Biochemist: The target is a STAS/SEC14 domain-containing protein from Flavobacteriales, with this sequence: MPKSETSILKISKHQETTDLGLLYFFDNYVIAEFNEGVKVNFISFEPCHRLIKKAFGEQDFGFISNRVNSYSIDITEAYLFNKAFPNAKTYATVTYNLSSKKVTEIENHFFKFNKQDFNSLAEAITWVRQTLEK

The starting minibinder is: MKRLYRELREALRRYLRREAGTEEAARTGEQYADDLYEIYKQYRNDPKAQKAIENTARSLLRFARQKLAQ

The two are predicted to dock like this:
């Protein structure tokens, strides 16, 4: 991730630490930076689910996966994540290397989210904010 | 990872062929497995990245096999 973009995370309303990694909360979107090598499944995501529900309630929000680290998502549980967040209007991914980019492209075929992929955190934030204003 | 790759390639080929009904979809499935194995090999000096790629492949294999069994 470009060093100029790390300041974006410092201006979040608040930050939460979970076993999966860090969540950076803004008015109507959240940026997730998960730790190297974690496995994201419905059970491991539960603390994140609680924190996101607490922050946004029933308000429409955007989720940004800032993939600065290599980790995996259990594809067999993808549909459970959609049920958990009916008010997640956008899902953005930001990747910084070929490995993460290829994994994300494959995931997009198997996850039927309203998703868009980016190479820049700033671009992802712009898209999420614009989509939420519609 | 070589054995996992071979099994994933076959499972994704069969699954996507069934879903779309085309040989093009079958080749797409094979290409996904090929891409994961190629990236796995490129990251041989990064064991944590390799593990994440392997976990993704295992998750995909489980998904494809579950669907094919339905």
């Amino acid at each position: 991730m470009p060093k100029s973009e790390t300041s974006i995370l410092k201006i979040s309303k608040h930050q939460e630490t979970t076993d999966l990694g860090l969540l950076y909360f803004f008015d109507n979107y959240v940026i997730a930076e998960f730790n190297e090598g974690v496995k994201v499944n419905f059970i491991s995501f539960e603390p994140c689910h609680r924190l996101i529900k607490k922050a946004f309630g029933e308000q429409d929000f955007g989720f940004i996966s800032n993939r600065v680290n290599s980790y995996s998502i259990d594809i067999t549980e993808a549909y459970l994540f959609n049920k958990a967040f009916p008010n997640a209007k956008t899902y953005a991914t930001v990747t910084y290397n070929l490995s993460s980019k290829k994994v994300t492209e494959i995931e997009n075929h198997f996850f039927k989210f309203n998703k868009q992929d980016f190479n820049s955190l700033a671009e992802a934030i712009t898209w999420v904010r614009q989509t939420l204003e519609k | 990872m070589k054995r996992l790759y071979r099994e994933l390639r076959e499972a994704l080929r069969r699954y996507l062929r069934r879903e779309a009904g085309t040989e093009e979809a079958a080749r797409t499935g094979e290409q996904y497995a090929d891409d994961l194995y190629e990236i796995y090999k490129q990251y041989r000096n990064d064991p944590k990245a390799q593990k994440a790629i392997e976990n993704t492949a295992r998750s995909l294999l489980r998904f494809a096999r579950q669907k094919l069994a339905q």

Structural biologist: Every structure here, and every gain, loss or lack of change, is a computational estimate rather than a measurement.

Biochemist: Binder Ile39, in helix 2, packs against the target's Leu98, Ser99 and Lys102. Would I39W disrupt binding?

Structural biologist: Yes, predicted binding falls sharply, and no reliable pose emerges. The indole is probably too bulky for this spot.

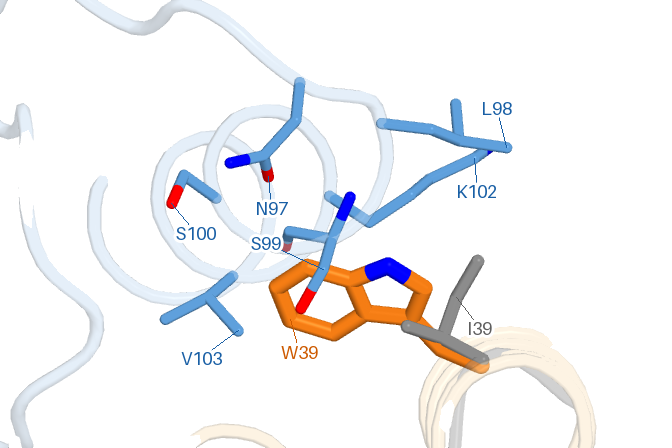
I39W laid onto the earlier pose near Leu98, Ser99 and Lys102, with the old side chain gray, the new one orange and target residues blue. The close-ups each come from a single predicted structure, whose polar contacts are dashed; the text counts only contacts that most of the models share.

Biochemist: In helix 1, Leu16 rests on the target's His109. What does L16I do to the strength of the complex?

Structural biologist: It weakens it greatly in the prediction, leaving the pose uncertain. Isoleucine branches closer to the backbone, which may spoil the fit.

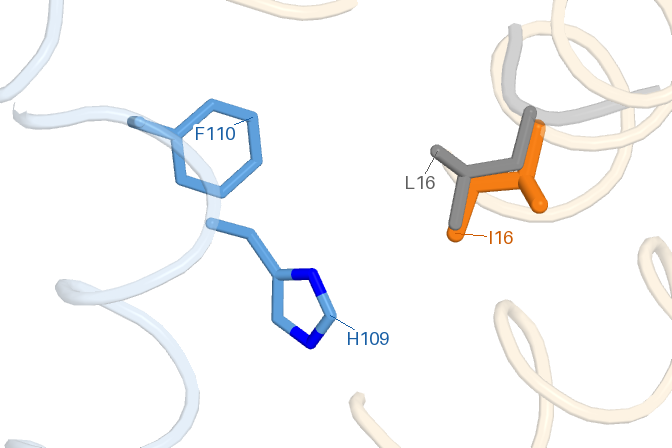
L16I beside target His109 and Phe110.

Biochemist: Back to Ile39, against target Leu98, Ser99 and Lys102. Up, down or flat after I39L?

Structural biologist: Predicted binding is down. Leucine keeps Ser99 and Lys102 but misses Leu98, suggesting that shape matters as well as size.

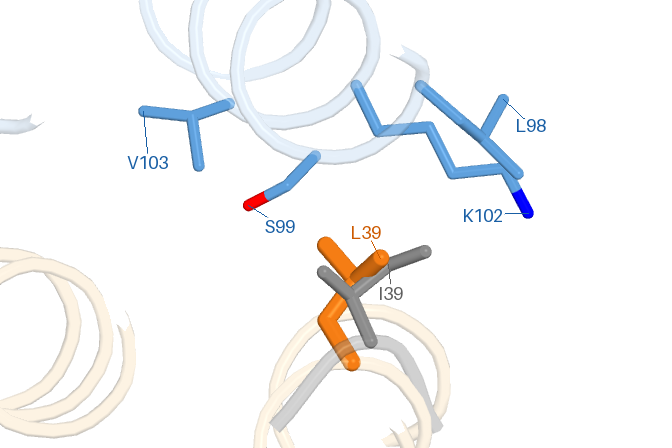
I39L with target Leu98, Ser99 and Lys102.

Biochemist: Leu36, in helix 2, contacts the target's Ile106. Would L36N disrupt binding?

Structural biologist: Yes, severely, by prediction, with no dependable placement of the binder. A short polar amide is probably a poor partner for isoleucine.

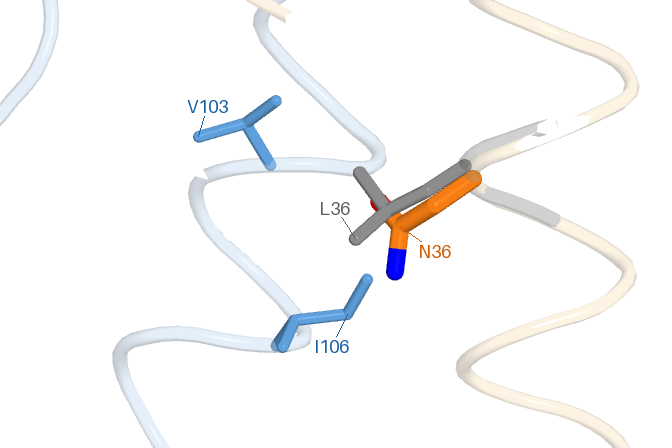
L36N superimposed on the earlier pose, near target Val103 and Ile106.

Biochemist: Gln42, further along that helix, grazes target Leu98. How does Q42Y affect the complex?

Structural biologist: The model makes it much weaker and cannot settle on a pose. So faint an original contact doesn't explain that.

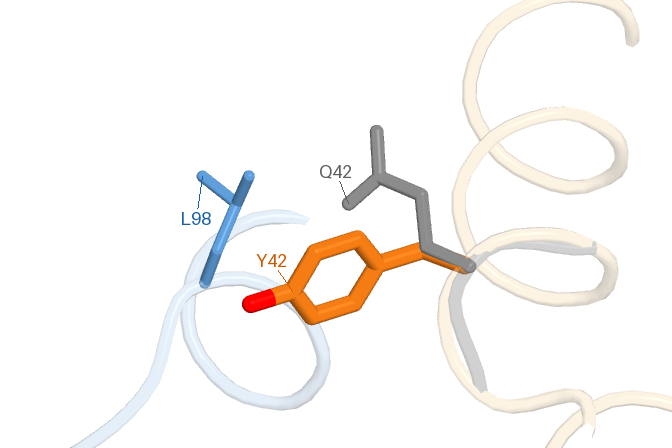
Q42Y laid onto the earlier pose beside target Leu98.

Biochemist: Tyr32, in helix 2, packs on target Ile106 and His109 and hydrogen-bonds to the histidine. Up, down or flat with Y32W?

Structural biologist: Up in the prediction, making this design the running best. Tryptophan keeps both packing partners and adds Phe110. The broader ring apparently outweighs losing the hydrogen bond and binder Leu16's contact with His109.

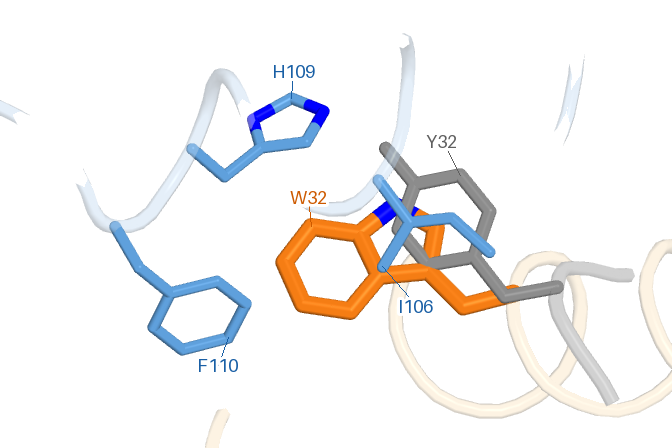
Y32W with target Ile106, His109 and Phe110.

Biochemist: Now with Trp32 in place, Asn55 in helix 3 only brushes target Lys39 and Ser72. Would N55W disrupt binding?

Structural biologist: Yes, the computed loss is large. Tryptophan covers those two plus Ile73 and Asp74, but binder Phe63 loses target Ile75. The ring may push the helix out of position.

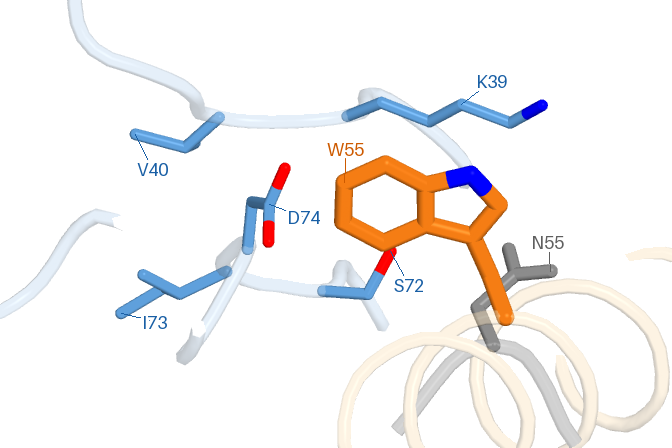
N55W near target Lys39, Ser72, Ile73 and Asp74.

Biochemist: Ala52, also in helix 3, sits against the target's loop residues Ser70 and Tyr71. What does A52F do to the complex?

Structural biologist: It is predicted to weaken it. Phenylalanine also reaches Ser99, Ser100 and Val103, while binder Asp35 and Ile53 gain packing on Lys102 and Ser99, respectively. The extra contacts may come with crowding.

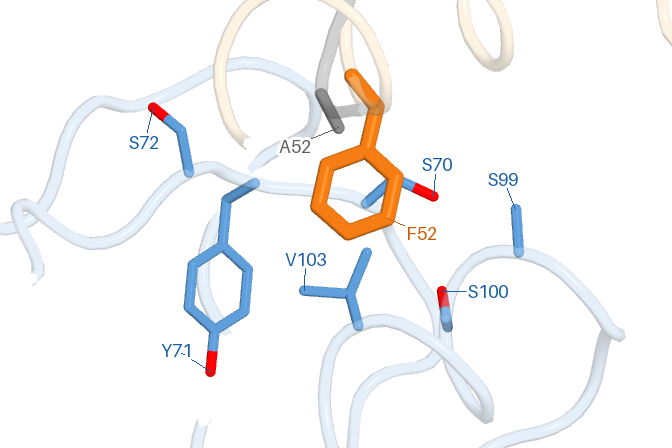
A52F among target Ser70, Tyr71, Ser99, Ser100 and Val103.

Biochemist: Arg62, in helix 3, forms a salt bridge with target Asp74. Up, down or flat after R62T?

Structural biologist: Flat, as modelled, so the running best keeps arginine. Threonine gives up the bridge and leans on Thr76, suggesting the charge pair contributes little.

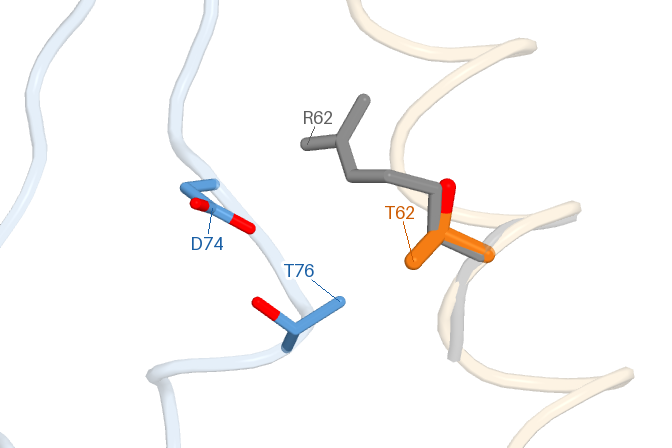
R62T beside target Asp74 and Thr76.

Biochemist: Would L36R, replacing the leucine against target Ile106, disrupt binding?

Structural biologist: Yes, predicted binding drops steeply, with no trustworthy pose. Like asparagine, arginine probably brings polar groups where the target offers hydrocarbon.

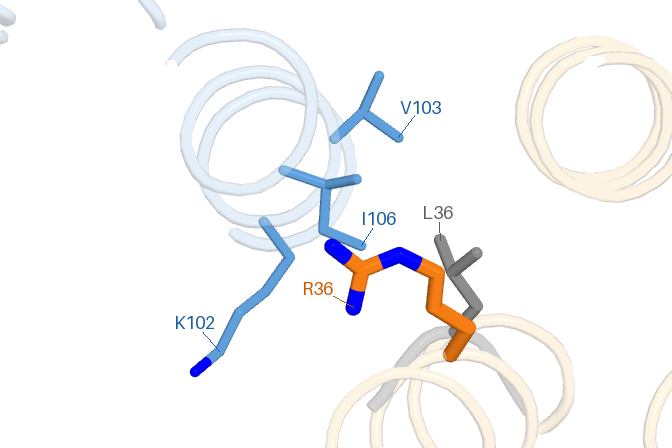
L36R overlaid on the earlier pose near target Lys102, Val103 and Ile106.

Biochemist: Phe63, in helix 3, packs against target Ile75, Thr76 and Phe110. What does F63W do to the strength of the complex?

Structural biologist: It weakens it greatly in the model, and the pose becomes uncertain. This site may fit a single ring too closely to admit an indole.

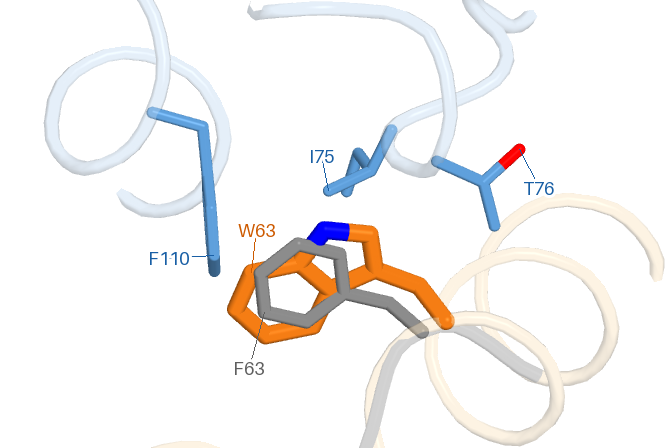
F63W laid onto the earlier pose by target Ile75, Thr76 and Phe110.

Biochemist: R62E reverses the charge that pairs with target Asp74. Up, down or flat?

Structural biologist: Predicted binding is up, giving a new running best. Glutamate rests on Thr76. Elsewhere, binder Asp35 packs on Lys102, Gln42 hydrogen-bonds to Ser99, and Tyr43 trades packing on Ser99 for a hydrogen bond to Ser70. The gain may lie in those distant adjustments, since the local charges don't explain it.

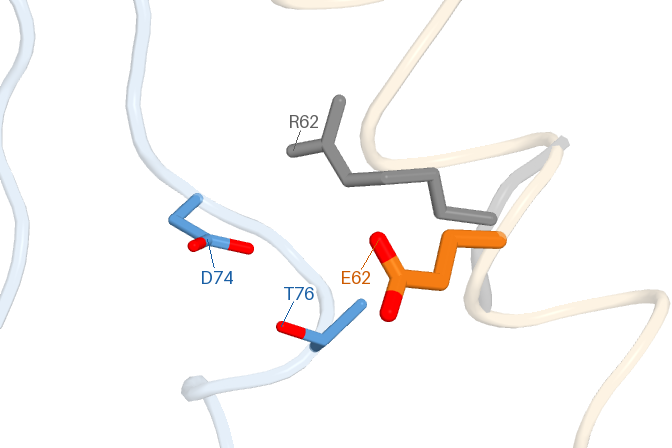
R62E beside target Asp74 and Thr76.

Biochemist: Carrying Trp32 and Glu62, would F63K, replacing the ring against target Ile75, Thr76 and Phe110, disrupt binding?

Structural biologist: Yes, the expected loss is large, and no convincing pose appears. A flexible, charged chain probably cannot replace a snug aromatic ring.

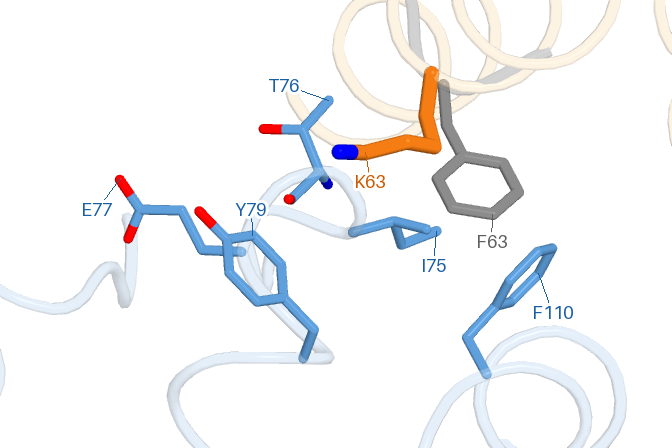
F63K superimposed on the earlier pose near target Ile75, Thr76 and Phe110.

Biochemist: Arg18, in helix 1, has no consistent contact with the target. What does R18E do to the complex?

Structural biologist: It strengthens it in the prediction and joins the running best. Glutamate makes no steady contact either, but binder Leu16 regains target His109 and Glu19 hydrogen-bonds to it, while Tyr43 loses its bond to Ser70. The effect looks indirect, perhaps through the positioning of helix 1.

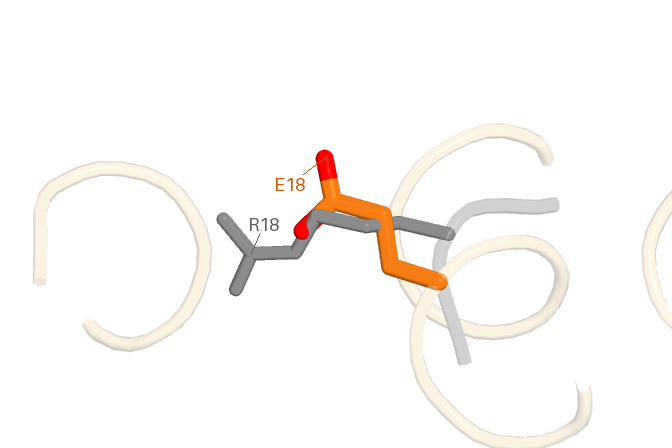
R18E, with no target residue close enough to draw.

Biochemist: In that design, Glu62 rests on target Thr76. Up, down or flat on reverting with E62R?

Structural biologist: Flat by prediction, so glutamate stays. The Asp74 salt bridge returns, while binder Ser59 loses packing on Ile75. Glutamate's earlier advantage may depend on the rest of the binder.

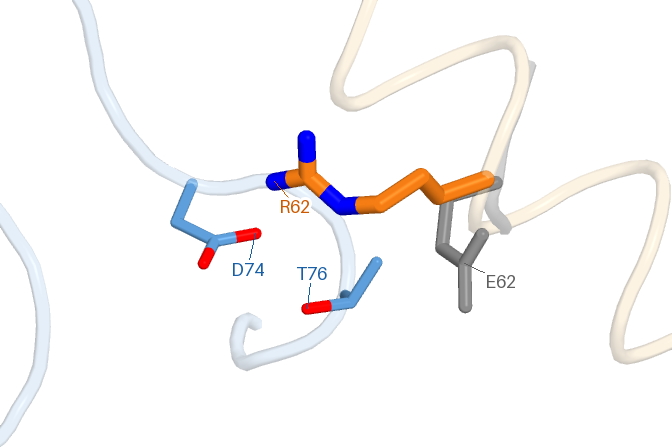
E62R with target Asp74 and Thr76.

Biochemist: Would L16N, replacing the leucine on target His109, disrupt binding?

Structural biologist: Yes, modelled binding declines. Asparagine makes no lasting contact, binder Glu19 loses its bond to His109, and Asp35 stops packing on Lys102. Taken with the isoleucine result, this suggests leucine's particular shape helps seat helix 1.

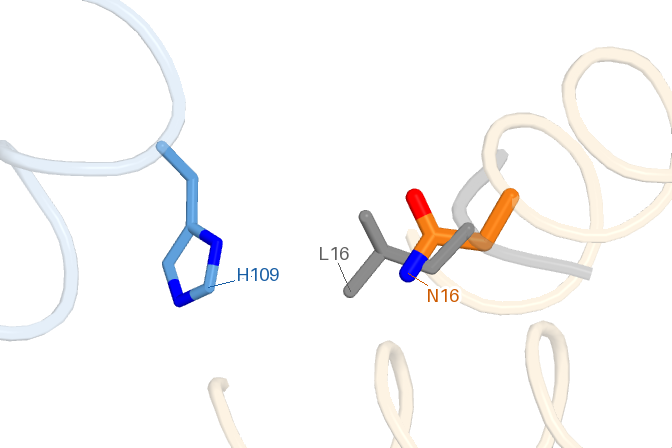
L16N near target His109.

Biochemist: Trp32 covers target Ile106, His109 and Phe110. What does W32E do to the strength of the complex?

Structural biologist: It is predicted to weaken it greatly. Glutamate touches Ile106 and hydrogen-bonds to His109, but misses Phe110, and binder Leu16 and Glu19 both lose His109. Ring surface seems to matter more here than a hydrogen bond.

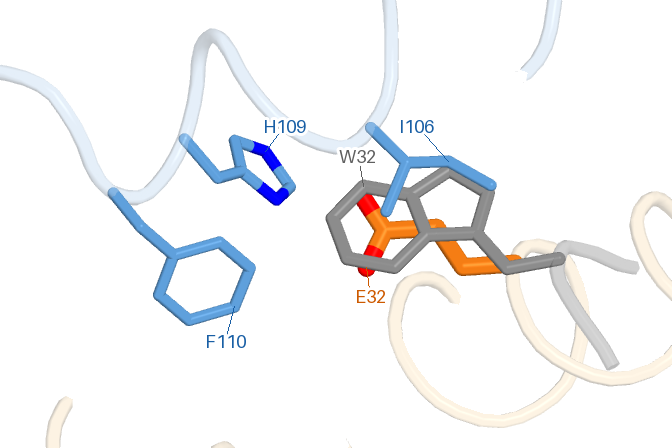
W32E with target Ile106, His109 and Phe110.

Biochemist: Ser59, in helix 3, touches target Asp74 and Ile75 and hydrogen-bonds to the Ile75 backbone. Up, down or flat after S59F?

Structural biologist: Computed binding is flat, so serine stays. Phenylalanine packs on Ile73 and Asp74, which may offset the lost hydrogen bond.

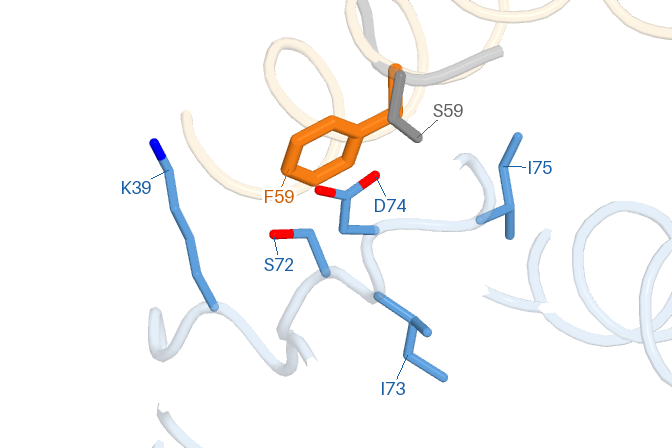
S59F near target Ile73, Asp74 and Ile75.

Biochemist: Which design is best overall?

Structural biologist: The one carrying R18E, Y32W and R62E, predicted to bind far better than the start, with a confidently modelled interface: MKRLYRELREALRRYLREEAGTEEAARTGEQWADDLYEIYKQYRNDPKAQKAIENTARSLLEFARQKLAQ

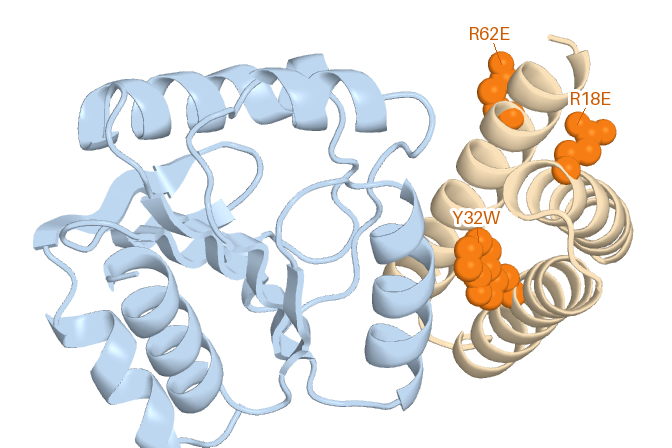
The final complex, with the target pale blue, the binder pale orange and side chains that differ from the start as orange spheres.

Biochemist: So what does this target want from a binder?

Structural biologist: The predictions favor closely fitted nonpolar side chains over its Ile75, Ile106, His109 and Phe110. On the binder, that means tryptophan at 32, leucine at 16 and 36, and phenylalanine at 63. Leu60 also packs there, though no edit tests it. Isoleucine at 39 suits target Ser99 and Lys102, and a small alanine at 52 suits Ser70 and Tyr71.

Around that core, binder Asp35 pairs with Lys102, Glu19 hydrogen-bonds to His109, and Gln42 to Ser99. Positions 59 and 62 are more tolerant, and a salt bridge to target Asp74 looks optional. Glutamate is favored at 18, apparently indirectly.

The predictions argue against the polar or charged replacements tried at 16, 32, 36 and 63, against swapping leucine and isoleucine at 16 or 39, and against larger aromatic side chains at 39, 42, 52, 55 and 63, even where they add contacts.